Mutating a nanobody against a Catenuloplanes Ryr domain protein

The target is a ryanodine receptor Ryr domain-containing protein from Catenuloplanes.

Target sequence: MSVFPIGTVAAVCHAANRALQTAIGDPRPSADIPEPWERAATEASIRAVLAGATPEELHDAWCALKVDDGWRYGPRRDPVTRTHPCLVPYDDLPEAERRKDALFHAIVRVLAGP

Starting nanobody, numbered sequentially along the chain: QVQLQESGGGLVQAGGSLRLSCKASGISVRSNIMTWYRQAPGKERELVALILRRGTKITVDSVKGRFTISRDNVQNTVYLEMNNLKPEDTAVYYCNAFDTVRIVRYWGQGTQVTVSS

Structure prediction before any mutation:
Amino acid sequence: MSVFPIGTVAAVCHAANRALQTAIGDPRPSADIPEPWERAATEASIRAVLAGATPEELHDAWCALKVDDGWRYGPRRDPVTRTHPCLVPYDDLPEAERRKDALFHAIVRVLAGP
Amino acid sequence: QVQLQESGGGLVQAGGSLRLSCKASGISVRSNIMTWYRQAPGKERELVALILRRGTKITVDSVKGRFTISRDNVQNTVYLEMNNLKPEDTAVYYCNAFDTVRIVRYWGQGTQVTVSS
Repeated sequence: MSVFPIGTVAAVCHAANRALQTAIGDPRPSADIPEPWERAATEASIRAVLAGATPEELHDAWCALKVDDGWRYGPRRDPVTRTHPCLVPYDDLPEAERRKDALFHAIVRVLAGP
Repeated sequence: QVQLQESGGGLVQAGGSLRLSCKASGISVRSNIMTWYRQAPGKERELVALILRRGTKITVDSVKGRFTISRDNVQNTVYLEMNNLKPEDTAVYYCNAFDTVRIVRYWGQGTQVTVSS
């Protein structure tokens, strides 16, 4: 039984990602309040982690769901055009992106884990 | 050529069960993310369940506990076992394969499931 509801965990993950975007100077940071699609994607990722997904599996599931929502590869994240630079195979992810995945896993394990 | 063929749909009473099959050729169900979607008349297509390459299963809340995705790597087939069916489960059910290397997906033709009271 998790200590926090999945919606609360998703809100924390969204806020953490926003803080990272600000720290690295992302020109199009996520909004303070996540869009419905952002919330749904984050909750799906949390469920994957809780089901035992490896970091590669989490990335693969995220890609599959993003493509379902009409997202495609683009060199910059742009929620208006729905393009994202991480829509690439896991082996092609830059190391900085793998660090973001590690942060996400840590948050989920602490707040929603056993 | 990649081909996904769904079968097992039909008319069933509320509370009943169905097992959908998706036989793949041209790809391995072991090597891809396999997903079931559904689309009811007048609604957008929605995710139902998916199974990751290492076998991790993810099911959406609306069908959790009632639907189970599985696969048979020998028969190269993915299944959706649907129990305690409700009229709101009425939809065309689509099989999808997601190639994690090419970042491309393949769709089946769909199979109709109709749940009557």

Nothing here is measured in a lab: every structure and every mutation's effect is a computed prediction.

What does G55D do in the nanobody's CDR2?

Prediction: The mutation is neutral. Like the glycine, the aspartate only grazes target E57, so the added charge probably sits too far out to matter. Binder R105 gains a hydrogen bond to the backbone of target D68, but the starting design remains the baseline.

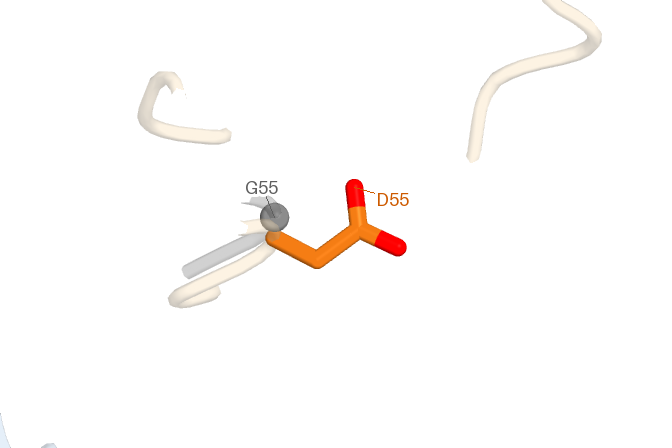
G55D, with the old residue in gray and the new one in orange; target residues are blue in close-ups, though none is near enough to draw here. Throughout, dashed lines are the polar contacts of just the one model drawn; the text counts only contacts that most of the models share.

What about T56Y, one position along?

Prediction: This one is deleterious. The threonine rests against target A51, whereas the tyrosine mutant cannot be placed on the target with confidence. An aromatic ring may be too bulky for this spot.

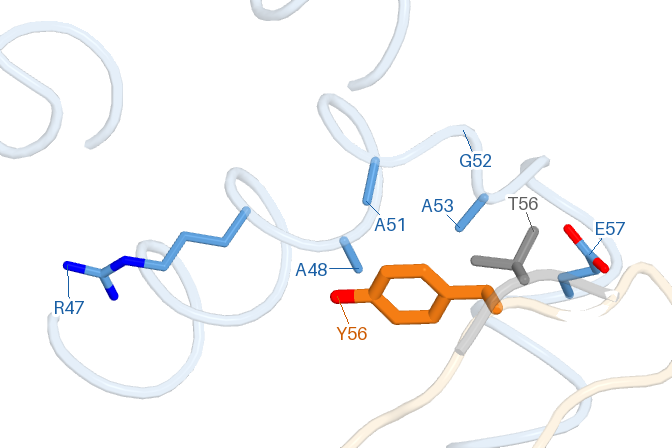
T56Y with target R47, A48, A51, G52, A53 and E57.

How does V101R fare in CDR3?

Prediction: It is beneficial, and the mutant becomes the baseline. Valine and arginine both just brush target P89, and the added contact is elsewhere, between binder I33 and target A61. The contacts at position 101 do not explain the gain.

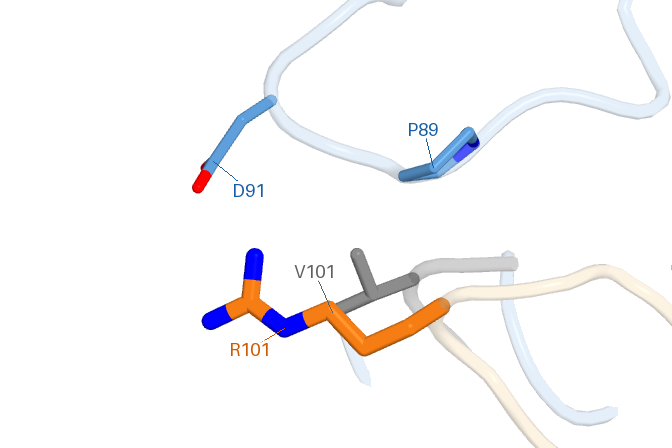
V101R with target P89 and D91.

What happens with I33L in CDR1 plus I103F and R105D in CDR3?

Prediction: Together they are neutral, and the baseline stays. L33 keeps the isoleucine's contacts with target D60 and A61. F103 still covers the target's L87, V88 and P89 loop, and also reaches C63 and V67. At 105, an arginine lying against target V67 and D68 gives way to an aspartate near the like-charged D68. Extra packing and charge repulsion may cancel out.

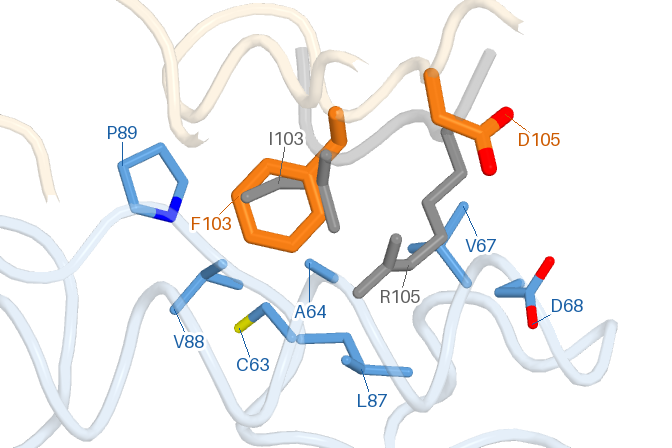
I103F and R105D with target C63, A64, V67, D68, L87, V88 and P89.

What is the effect of F98V in CDR3?

Prediction: The effect is deleterious. The phenylalanine spans target C63, A64 and V67, while valine reaches only A64, suggesting it is too short to cover this nonpolar patch. Elsewhere, binder R54 loses its contact with target T54 and its backbone hydrogen bond to E57. Binder I33 shifts from target A61 to A64, and binder R45 and R105 gain hydrogen bonds to the target's D68 backbone.

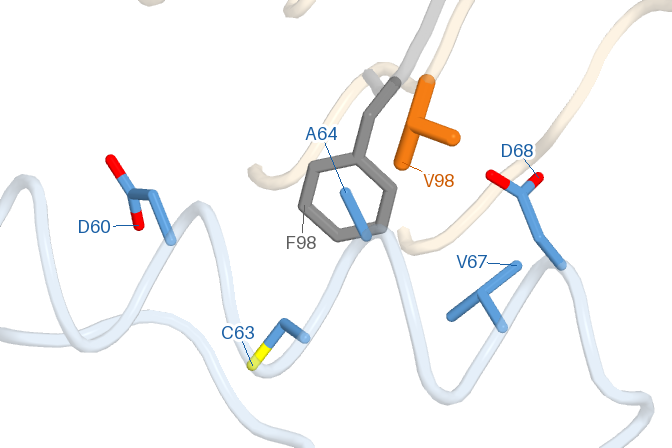
F98V with target D60, C63, A64, V67 and D68.

And F98W, at the same position?

Prediction: Tryptophan is strongly deleterious. No reliable binding arrangement emerges to replace the phenylalanine's fit against target C63, A64 and V67. Taken with valine, this suggests a size window that the double ring exceeds.

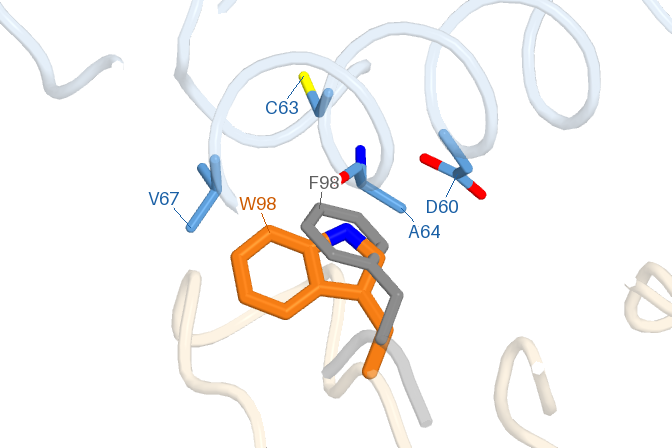
F98W with target D60, C63, A64 and V67.

What comes of combining L52F, T56R and I103K?

Prediction: The combination is strongly deleterious, and the binder's position becomes uncertain. In the baseline, L52 leans on target E57, T56 on A51, and I103 on the L87 to P89 loop. Added bulk in CDR2 or a charge against that nonpolar loop could each be responsible.

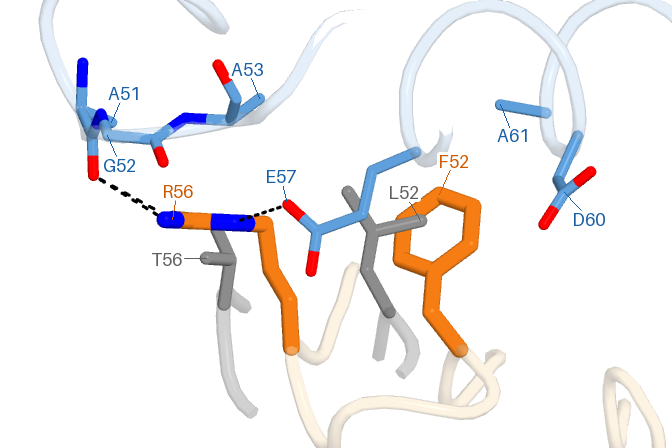
T56R and L52F with target A51, G52, A53, E57, D60 and A61.

How does the mutant with L52K, R53L and R105K do?

Prediction: These mutations are deleterious and leave no dependable model of the complex. They replace the leucine beside target E57, the arginine forming salt bridges with target E56 and D60, and the arginine against target V67 and D68. Leucine at 53 cannot form salt bridges, a plausible cost that this mutant does not isolate.

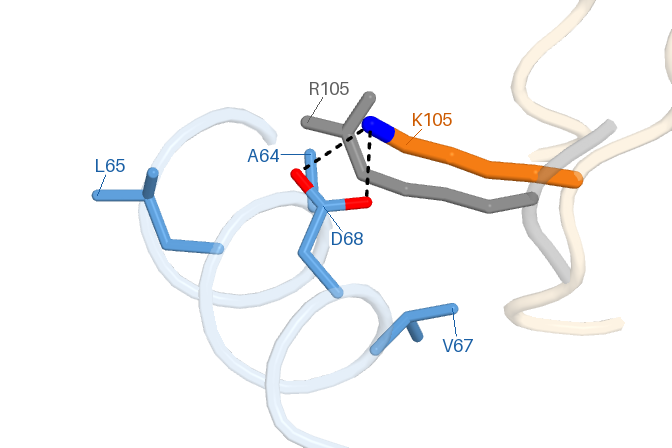
R105K with target A64, L65, V67 and D68.

What if T56N, I58N and I103V are made together?

Prediction: The result is strongly deleterious, with no clear docking position. Binder T56 normally touches target A51, I58 meets R47 and A48, and I103 covers the L87 to P89 loop. Two polar amides and a shorter valine may offer too little nonpolar surface at these sites.

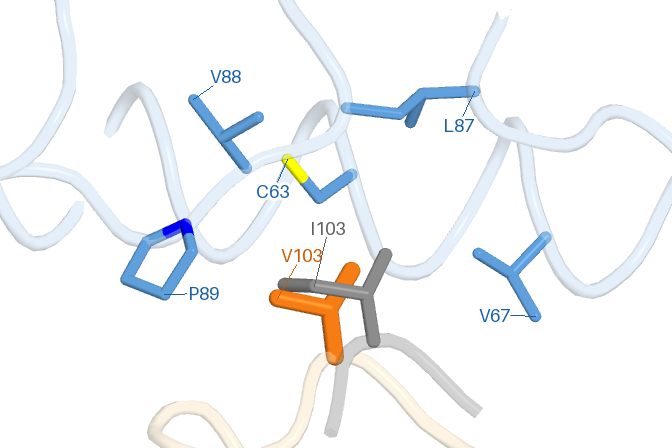
I103V with target C63, V67, L87, V88 and P89.

What about T56M, I58E and F98V?

Prediction: This set is strongly deleterious, and its placement on the target is unresolved. F98V already carries a cost alone, giving up target C63 and V67. A longer side chain by target A51 and a charge in place of the isoleucine by R47 and A48 may add to it.

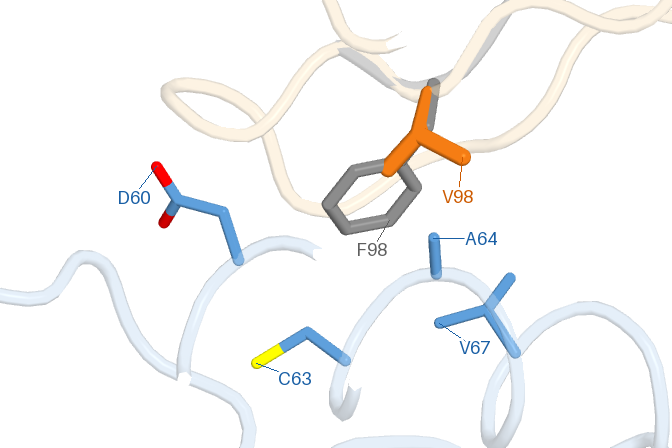
F98V, laid onto the earlier design's pose, with target D60, C63, A64 and V67.

What do I33V in CDR1 and T100V in CDR3 do as a pair?

Prediction: They are strongly beneficial, and both enter the baseline. Position 33 keeps target D60 and trades A61 for A64. Position 100 stays against D60, with a methyl replacing threonine's hydroxyl. Binder T56 also gains a contact with target A53 and a hydrogen bond to E57. The two valines may let the nanobody sit more snugly on the helix, though neither can be credited alone.

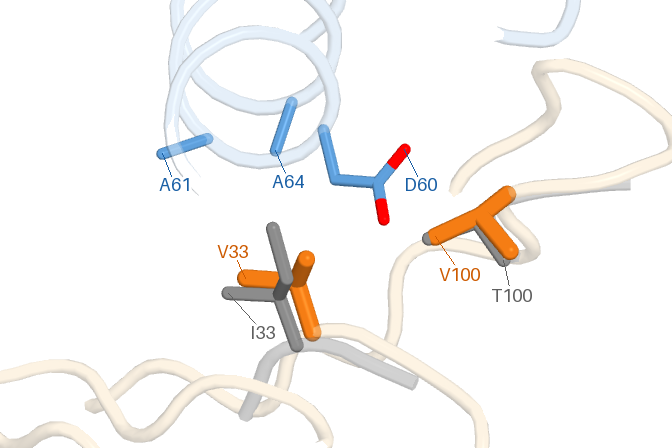
I33V and T100V with target D60, A61 and A64.

How do R54Y and G55K affect the design?

Prediction: The pair is neutral, so neither is kept. Y54 loses the arginine's contact with target T54 and adds a hydrogen bond to E56, while still touching E57 and keeping the backbone hydrogen bond to it. K55, like glycine, only skims E57. That backbone bond may matter more than either side chain.

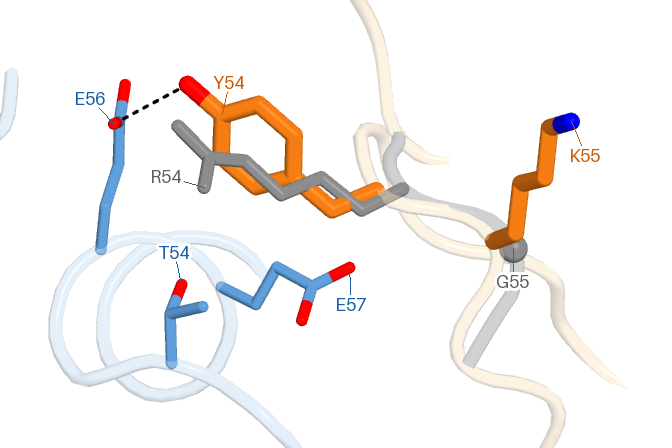
R54Y and G55K with target T54, E56 and E57.

What follows from R53Q, R101S and I103T?

Prediction: A strongly deleterious change. Binder R53's salt bridge with target E56 is replaced by glutamine touching and hydrogen bonding to D60. T103 retains target V88 and P89 but loses L87, and position 101 still hardly meets P89. Binder T56 loses its A53 contact and E57 hydrogen bond, and binder D61 ends up near the like-charged target E43. The lost charge pairing and thinner loop coverage are both plausible causes.

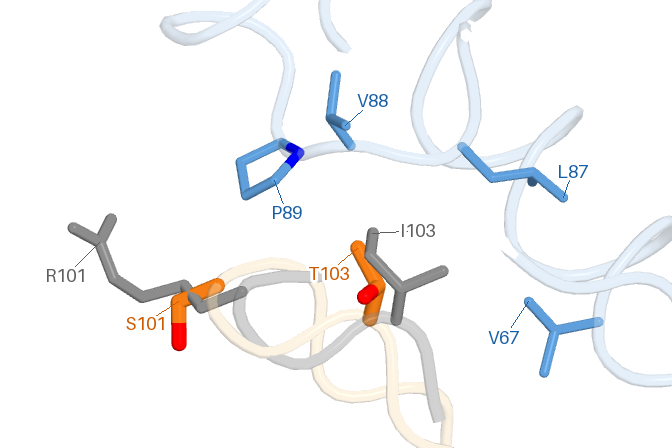
I103T and R101S with target V67, L87, V88 and P89.

What happens with L52F, I58W and F98N?

Prediction: The mutant is strongly deleterious and cannot be docked convincingly. Large rings replace the leucine against target E57 and A61 and the isoleucine against A48, while a small polar group replaces the phenylalanine over C63, A64 and V67. Crowding and lost nonpolar contact could both contribute.

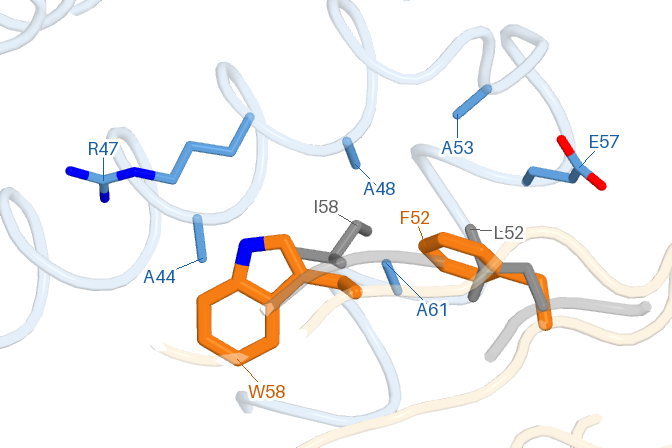
L52F and I58W with target A44, R47, A48, A53, E57 and A61.

How about L50F and L52R in CDR2, with I103V?

Prediction: These too are strongly deleterious, with no trustworthy arrangement of the two chains. Baseline L50 only brushes target L65, L52 sits against E57 and A61, and I103 covers L87 to P89. Arginine might seem a match for E57, but the leucine's compact shape may count for more. The other two mutations leave that open.

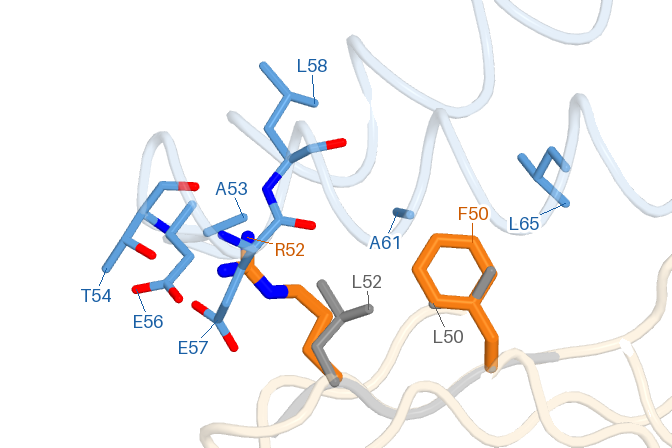
L52R and L50F, laid onto the earlier design's pose, with target A53, T54, E56, E57, L58, A61 and L65.

What is the outcome of L52D, R101Q and R105Y?

Prediction: It is strongly deleterious, and where the binder would sit is unclear. Aspartate puts a negative charge where leucine meets target E57 and A61, which could be repulsive. The mutant also gives up R101, at the edge of target P89, and R105, which touches target V67 and D68, hydrogen bonds to the V67 backbone and forms a salt bridge with D68.

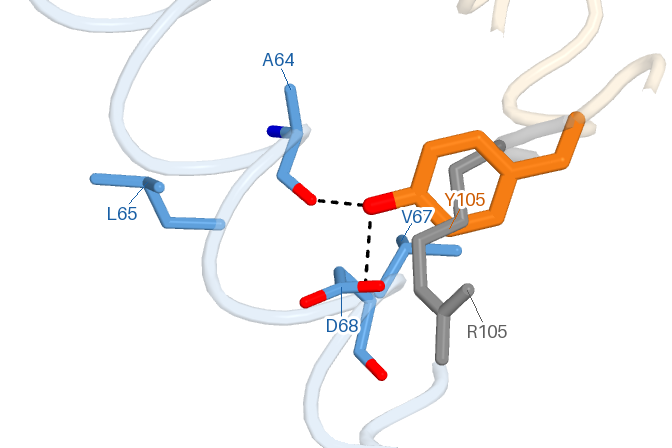
R105Y with target A64, L65, V67 and D68.

What do R53K, R54G and R105S do together?

Prediction: The trio is beneficial and joins the baseline. K53 preserves the salt bridge with target E56. G54 gives up side-chain contact with target T54 and E57 but keeps the backbone hydrogen bond to E57. S105 swaps the arginine's V67 contacts and D68 salt bridge for a hydrogen bond to D68, and framework W107 now rests against D68 too. Trimming long side chains while keeping polar links may help, but the individual contributions are unknown.

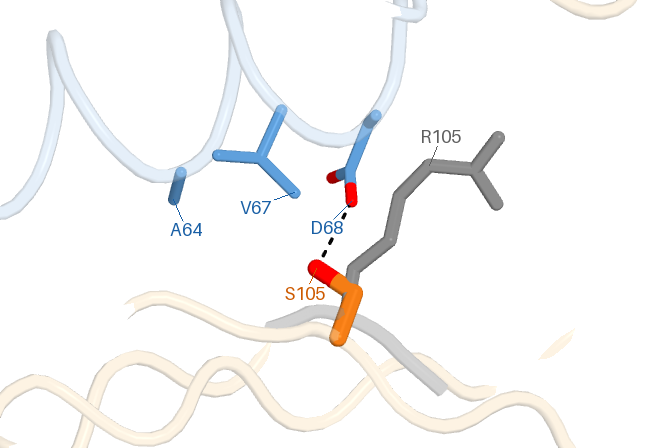
R105S with target A64, V67 and D68.

What does F98L do?

Prediction: Leucine is neutral, so the baseline keeps phenylalanine. L98 reaches the same target residues, C63, A64 and V67, and binder I103 picks up C63. The patch appears to need a nonpolar side chain of suitable reach, aromatic or otherwise.

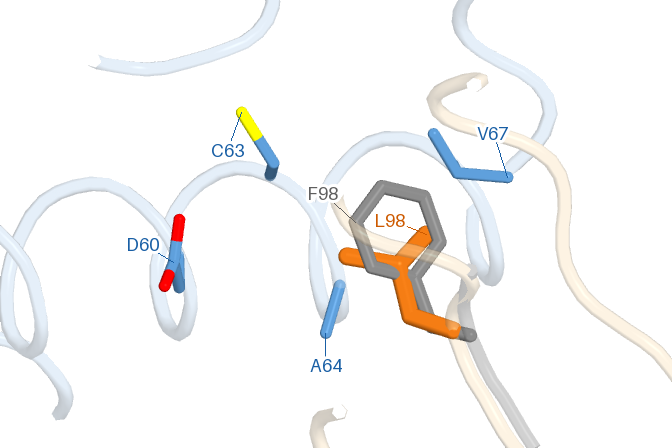
F98L with target D60, C63, A64 and V67.

The best design overall carries I33V, R53K, R54G, T100V, V101R and R105S. It is predicted to be a large improvement on the start, with moderate confidence in its modelled interface.

Final sequence: QVQLQESGGGLVQAGGSLRLSCKASGISVRSNVMTWYRQAPGKERELVALILKGGTKITVDSVKGRFTISRDNVQNTVYLEMNNLKPEDTAVYYCNAFDVRRIVSYWGQGTQVTVSS

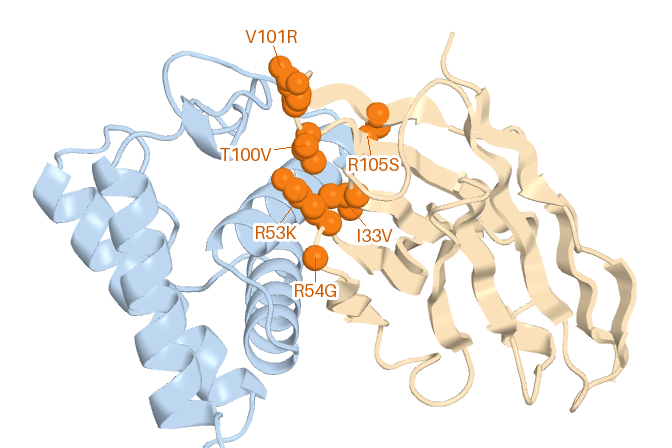
The final complex, with the target in pale blue, the binder in pale orange and the side chains that differ from the start as orange spheres.

For this target, the predictions favor well-fitted nonpolar side chains along the helix from E56 to D68. Binder position 98 does best with phenylalanine or leucine over target C63, A64 and V67, and the valines at 33 and 100 do well as a pair around target D60. Binder 103 suits isoleucine, or possibly phenylalanine, against the target's L87 to P89 loop. In CDR2, the favored residues are L52 against target E57 and A61, the small T56 by A51 and A53, and I58 by A48, although 52 and 58 are only ever changed in combinations.

Polar links surround this core. The predictions favor a positive residue at binder 53 for target E56, a backbone hydrogen bond from binder 54 to target E57, and hydrogen bonds from binder Y37, N96 and S105 to target D68. Framework D61, never mutated, pairs with target R47. Arginine is preferred to valine at binder 101 for unclear reasons, while 54 and 55 accept varied side chains.

The clearest things to avoid are tyrosine at binder 56 and valine or tryptophan at 98. On the weaker evidence of combined mutations, the predictions also disfavor charges or rings at 52, polar or bulky residues at 58, an uncharged 53, and smaller or charged side chains at 103.